Exposed hydrocarbon is useful to a binder, but acidic neighbours make it awkward to reach: covering a carboxylate without giving it a partner costs favourable interactions with water. This site on a DsbA family protein from Streptomyces posed that problem, with nonpolar side chains lying among aspartates and glutamates.

Target sequence: MSDSSPARAVPVLDVWCELQCPDCRTALDDLRALRARYGDRLELRLRHFPLEKHKHAFAAAQAAEEAAAQGKLWPYVEAVLQRVAELDRKGEALLVEVARELGLDAEEVDTALVDGRHILIVDADQAEGKAIGVTGTPTYVIGGERLDGGKSQEGLRGRIEEIADRLLDEAGQAG

Starting design, a 66-residue minibinder: GIFRNKTLEELIEVIREIVKSDDFDEYFDDAIEAIEELARKGKVKEARYLIEKNIAKRKKLREKRQ

Predicted structure:
């Protein structure tokens, strides 16, 4: 019997991020460590926040949503962030190239960049980020606490782990 | 750009003219619905972005056919 109950109280780490941001690239190490430590006990959720100063960030967010629809969100996000300087130079051609390298339907990614299918999702994430005070990337939200990582991420993983451990302990006490 | 100072209704009309062009393809079908919904929701900047992106894509396709 599969566990498909939506009532499970798994803590959520929201990461307000955009794929042309070098600081989000730096954050990948912490995100990998958090995934390794918590596995399914912590949900990492990408929230789009394309910065206006980054010409290709909005397109990259849309491409990431298409990669998610094809089941490879995080591999896609990581691959694009590893090549953020190349994104500056090549623009949207890189977004399609990465999709092809990962075995995605790259023509569908290219189509998604022009037919608008993911714009509302990206816009809703950005609007929610602005509403809670996000002004830069990466910004983390867990347990109602906003943690700003745009300039320095030193110590933020430790604080995230502290909050996650508390939330998991509280959920264990309730059960 | 060509959409500066246009009302939502004027933007929708420009989109419909694009759809009727001889080079219309499947991309513009899906884009038209998204553009209209964005305009209806008052998301003018997003609608303009998508219109301009599809115009640029169409120009590239015409250049490759020559």
């Amino acid at each position: 019997m599969s566990d498909s109950s939506p009532a499970r109280a798994v803590p959520v780490l929201d990461v307000w991020c955009e794929l042309q941001c070098p600081d989000c690239r730096t954050a990948l190490d912490d995100l990998r460590a958090l995934r390794a430590r918590y596995g399914d006990r912590l949900e990492l959720r990408l929230r789009h926040f394309p910065l206006e100063k980054h010409k290709h960030a909005f397109a990259a967010a849309q491409a990431a949503e298409e990669a998610a629809a094809q089941g490879k969100l995080w591999p896609y996000v990581e691959a694009v962030l590893q090549r953020v300087a190349e994104l500056d130079r090549k623009g949207e051609a890189l977004l399609v190239e990465v999709a092809r390298e990962l075995g995605l339907d790259a023509e569908e990614v290219d189509t998604a960049l022009v037919d608008g299918r993911h714009i509302l999702i990206v816009d809703a994430d950005q609007a929610e980020g602005k509403a809670i005070g996000v002004t830069g990337t990466p910004t983390y939200v867990i347990g109602g606490e906003r943690l700003d990582g745009g300039k320095s991420q030193e110590g933020l993983r430790g604080r995230i782990e502290e909050i996650a451990d508390r939330l998991l302990d509280e959920a264990g006490q309730a059960g | 750009g060509i959409f500066r100072n246009k009302t939502l209704e004027e933007l929708i009309e420009v989109i419909r003219e694009i759809v009727k062009s001889d080079d219309f393809d499947e991309y513009f079908d899906d884009a038209i619905e998204a553009i209209e919904e964005l305009a209806r929701k008052g998301k003018v900047k997003e609608a303009r972005y998508l219109i301009e992106k599809n115009i640029a894509k169409r120009k590239k396709l015409r250049e490759k056919r020559q």

All structures and binding effects described here were computed, and none was measured in a laboratory.

Initially, the binder's second and third helices lay across target V114, I119 and L120, while its lysines paired with target E92, D110 and D123. Each variant was built on, and compared with, the best design so far, called the reference. Mutations always refer to the binder.

## Variant 1: histidine at 27

Y27H was predicted to destabilize the complex severely. Binder Y27, in the second helix, had rested against target T111 and V114. With histidine, no reliable binding pose emerged, perhaps because the smaller, more polar ring covered that patch poorly.

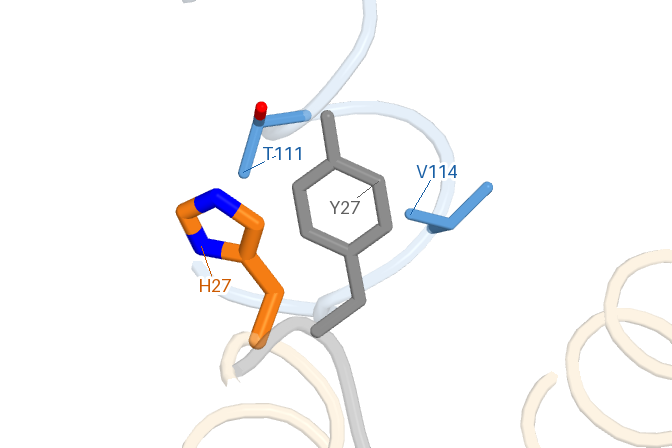
Y27H laid onto the earlier pose near target T111 and V114, with the old side chain gray, the new one orange and target residues blue. Each close-up shows one of several predicted models, with close polar atoms joined by dashes; the text counts only contacts that most of the models share.

## Variant 2: positions 49 and 63

With Y49W and E63A, predicted affinity rose, and both mutations entered the reference. In the third helix, binder Y49 had touched target F58 and I119. Tryptophan kept those partners and reached A59 and Q62 too, although binder L50 lost touch with target V114. Position 63 made no lasting contact before or after, so the broader indole ring was the likelier cause, though it was not tested alone.

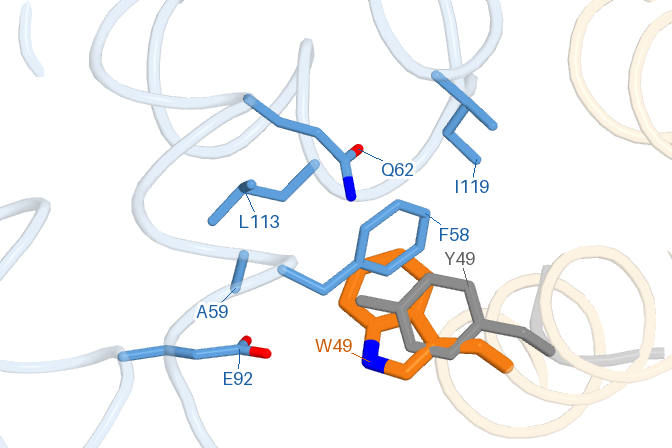
Y49W among target F58, A59, Q62 and I119.

## Variant 3: a charge reversal at 46

E46K was expected to help and was carried forward. The third-helix glutamate had lain against target F58, with its negative charge close to D123. Lysine stayed against F58, formed a salt bridge with D123 and hydrogen-bonded to target Q126. Binder K41 also paired with D123, giving up target L120. Relief of charge repulsion plausibly contributed, alongside the new bonds.

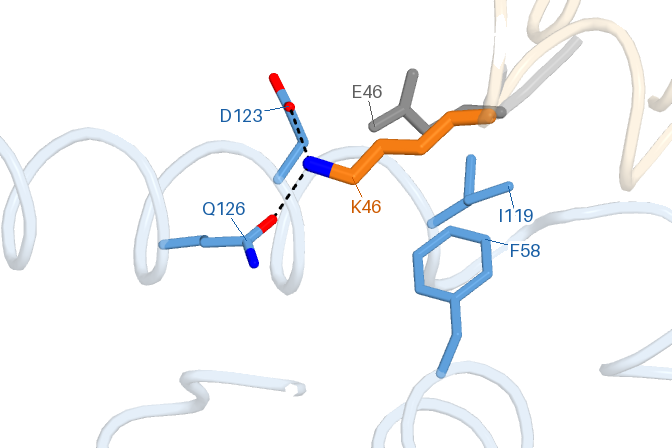
E46K beside target F58, D123 and Q126.

## Variant 4: lysine at 31

A31K ranked far lower than the reference. Binder A31, in the second helix, had sat against target D115, so a positive charge might have seemed suitable. Yet the variant had no credible pose. A spot that fitted a methyl group may have lacked room for lysine's long chain.

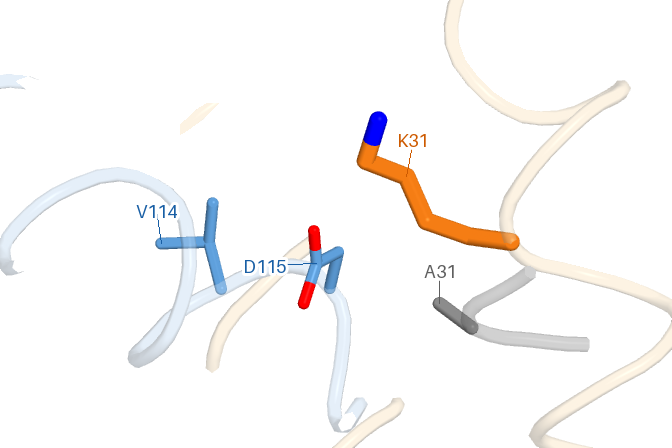
A31K near target V114 and D115.

## Variant 5: positions 41, 45 and 54

The modelled interaction became much weaker with K41R, K45R and N54A. Binder K41 and K45 had formed salt bridges with target D123 and E52, respectively, and binder N54 had hydrogen-bonded to the backbone of target V114. Arginine preserved charge but changed shape, while alanine could not make that hydrogen bond. No dependable pose remained to separate these effects.

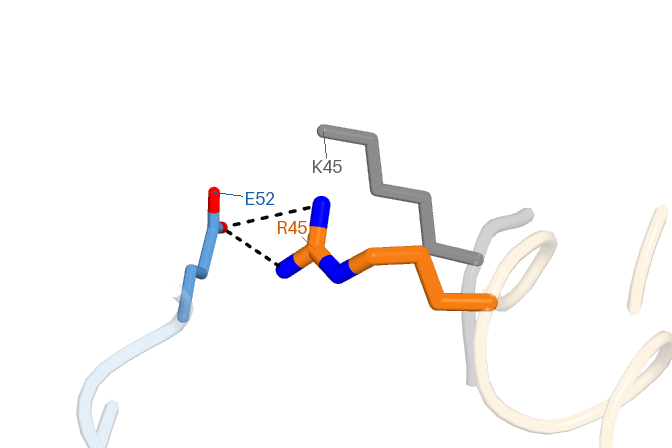
K45R near target E52.

## Variant 6: asparagine at 27

Y27N sharply lowered predicted affinity, leaving the binder's placement uncertain. A short, polar amide was probably a poor substitute for the ring that had covered target T111 and V114.

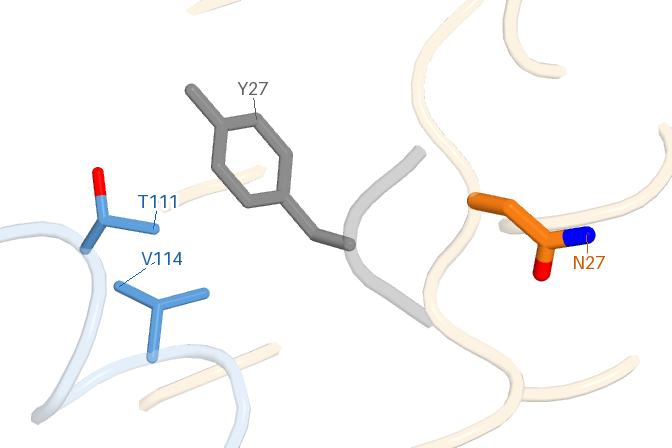
Y27N laid onto the earlier pose, with target T111 and V114.

## Variant 7: positions 27, 37 and 54

Together, Y27F, E37I and N54E were expected to hurt badly, and no convincing pose was found. Phenylalanine kept the ring that had met target T111 and V114 but lacked the hydroxyl. Isoleucine replaced a glutamate lying against target L120. At 54, glutamate could not donate asparagine's hydrogen bond to the V114 backbone, and added negative charge near an acidic surface. Any of these could have been responsible.

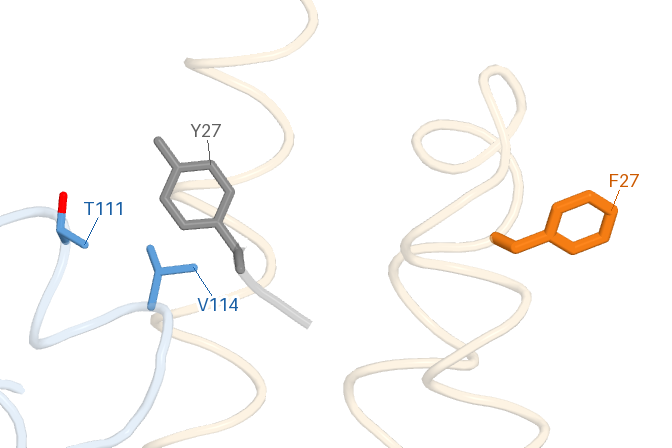
Y27F laid onto the earlier pose beside target T111 and V114.

## Variant 8: positions 49, 53 and 54

W49Y, K53R and N54L were predicted to destabilize the complex greatly. These third-helix mutations shrank the ring facing target F58, A59, Q62 and I119, enlarged the residue bridging to target E92, and removed the hydrogen bond to target V114. Without a trustworthy pose, the loss could not be assigned to one mutation.

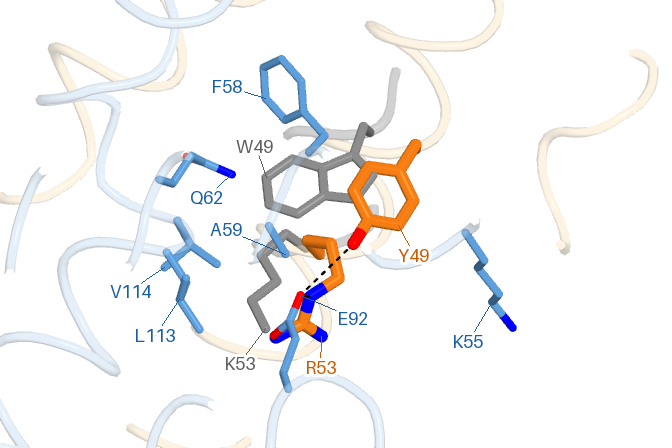
W49Y and K53R near target F58, Q62, E92 and V114.

## Variant 9: glutamine at 27

Y27Q ranked far lower, again without a settled pose. Glutamine had more reach than asparagine but no aromatic face for target T111 and V114. The single substitutions suggested that this binding arrangement relied on tyrosine's size and shape; whether its hydroxyl mattered remained open.

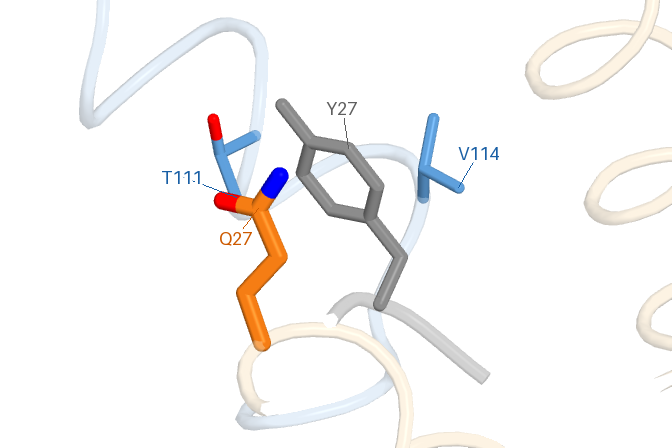
Y27Q near target T111 and V114.

## Variant 10: positions 31, 43 and 50

A31V, K43Y and L50I left predicted affinity about level and were not adopted. Binder position 31 lost contact with target D115. In the loop, Y43 lay against target L120 and D123 without lysine's salt bridge, while I50 kept target I119 but lost G116.

The pose also shifted, bringing in the binder's first helix: L8 and E9 met target L120, and I12 met G116. Gains and losses may have cancelled.

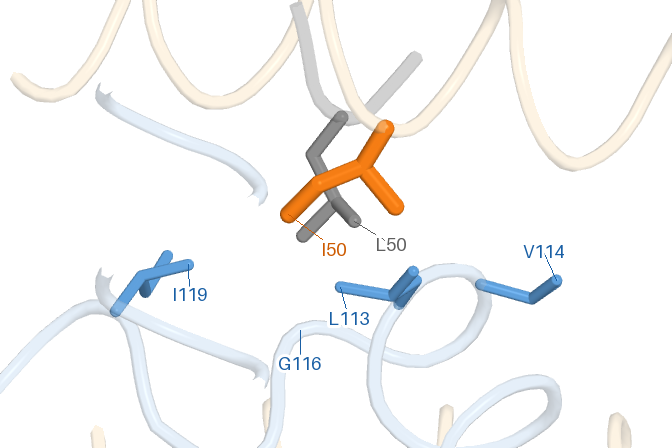
L50I near target V114, G116 and I119.

## Variant 11: positions 34 and 53

The modelled interaction weakened with A34F and K53R. Binder A34 had only grazed target G116 and I119, whereas phenylalanine pressed against G116 and L120. Arginine kept lysine's salt bridge to target E92 and added one to D110, but lost V114. Binder A31 and E37 also lost their target contacts. The bulkier side chains may have disturbed the surrounding fit, despite their new interactions.

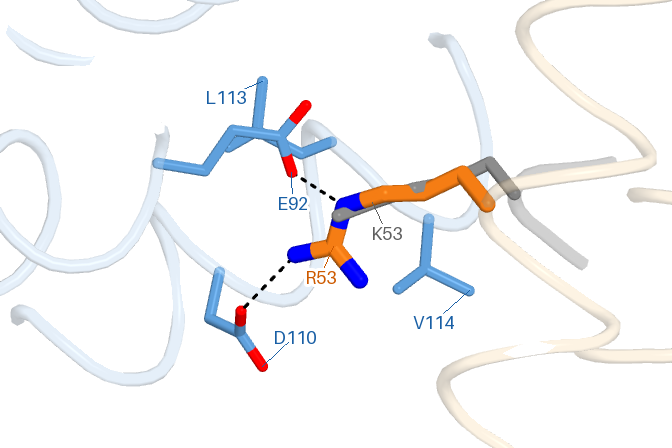
K53R among target E92, D110, L113 and V114.

## Variant 12: tyrosine at 30

D30Y was predicted to stabilize the complex and became the reference. The second-helix aspartate had been close to target D115, another negative charge; tyrosine made no persistent target contact. The binder shifted, with L8, E9 and I12 engaging target L120 and G116, while binder Y27, A31 and E37 left target T111, D115 and L120, respectively.

Removing repulsion may have helped. However, variant 10 had shifted similarly and separated the same charges without a net gain, so the contacts did not fully explain the result.

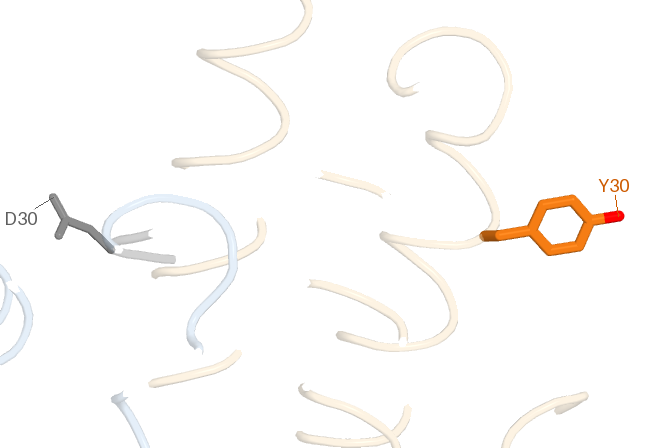
D30Y with the old binder laid onto the new pose and no target residue close enough to draw.

## Variant 13: glutamate at 25

D25E made essentially no difference to predicted affinity and was not kept. Neither acid at this second-helix position held a contact with the target, so the extra methylene probably had little to act on.

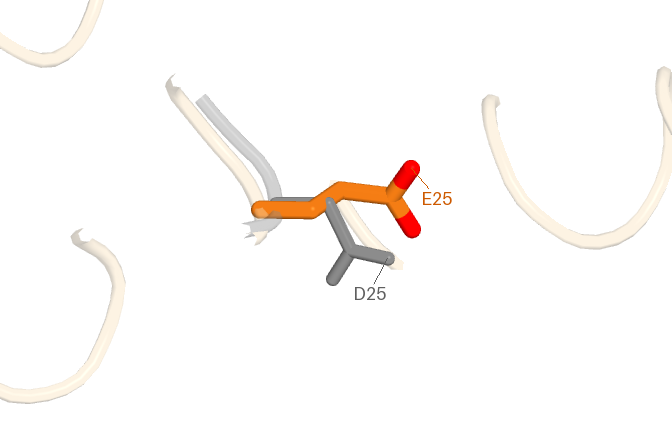
D25E, with no target residue close enough to draw.

## Variant 14: positions 1, 46 and 54

Predicted affinity rose with G1N, K46N and N54V, and all were carried forward. Position 1 remained out of contact. Binder N46 kept lysine's contact with target I119 but lost F58 and the D123 salt bridge. V54 merely brushed target V114, without the hydrogen bond, while binder K20 gained contact with target T111.

These changes did not readily explain the gain, and no mutation was isolated. They did indicate that both lost polar interactions were dispensable in this pose. At 46, avoiding a negative charge may have mattered more than supplying a positive one.

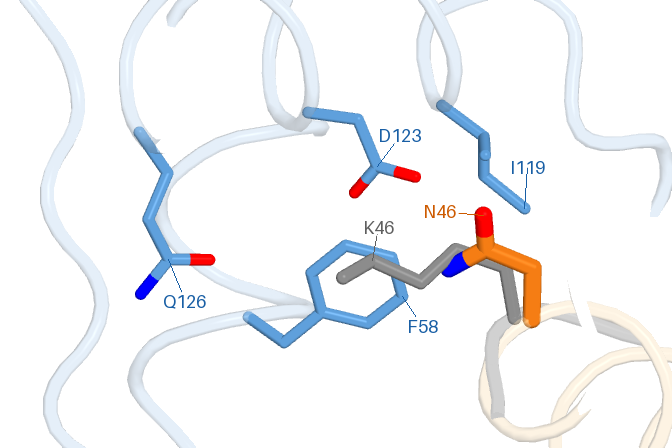
K46N near target F58, I119 and D123.

## Variant 15: positions 19 and 53

V19I with K53H ranked lower and was set aside. In the first helix, isoleucine kept valine's contacts with target V114 and D115. Histidine still touched V114, but a hydrogen bond to target E92 replaced lysine's salt bridge. Losing that charge pairing was a plausible cause, although V19I could have contributed.

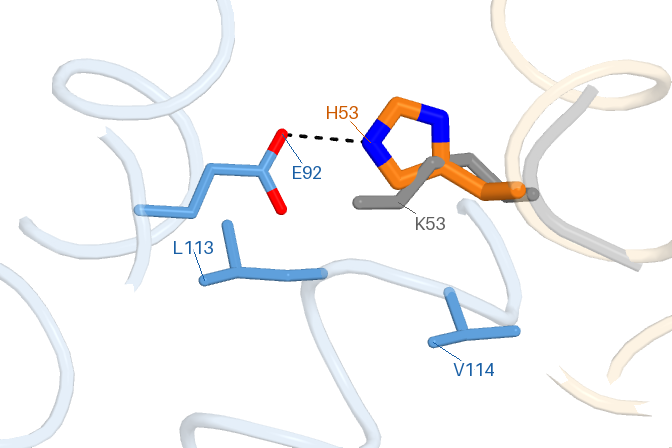
K53H beside target E92, L113 and V114.

## What the target wants

The best design was variant 14, carrying G1N, D30Y, E46N, Y49W, N54V and E63A. It ranked far higher than the start and had a confidently modelled interface.

Final sequence: NIFRNKTLEELIEVIREIVKSDDFDEYFDYAIEAIEELARKGKVKNARWLIEKVIAKRKKLRAKRQ

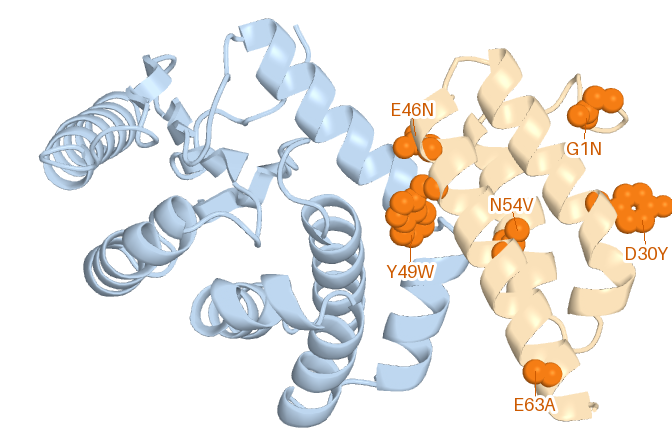
The final complex, with the target pale blue, the binder pale orange and side chains that differ from the start as orange spheres.

The predictions favored a broad aromatic at binder position 49, where tryptophan covered target F58, Q62, L113 and I119. Aliphatic side chains supplied further packing: binder L8, I12, I15 and V19 lay along the target stretch from V114 to L120, and L50 met I119. Positive side chains answered the surrounding acids, with binder R16 pairing with target E108 and D115, K20 with E108, K43 with D123, K45 with E52 and K53 with E92. Many of these residues were never varied alone, so their importance was inferred from the model.

The predictions disfavored acids at binder positions 30 and 46, near target D115 and D123, and lysine at 31. Every variant replacing K53 ranked lower, though always with other mutations present. Small polar replacements for Y27 were strongly disfavored in the early pose, but were not retested after the first helix took over much of the interface.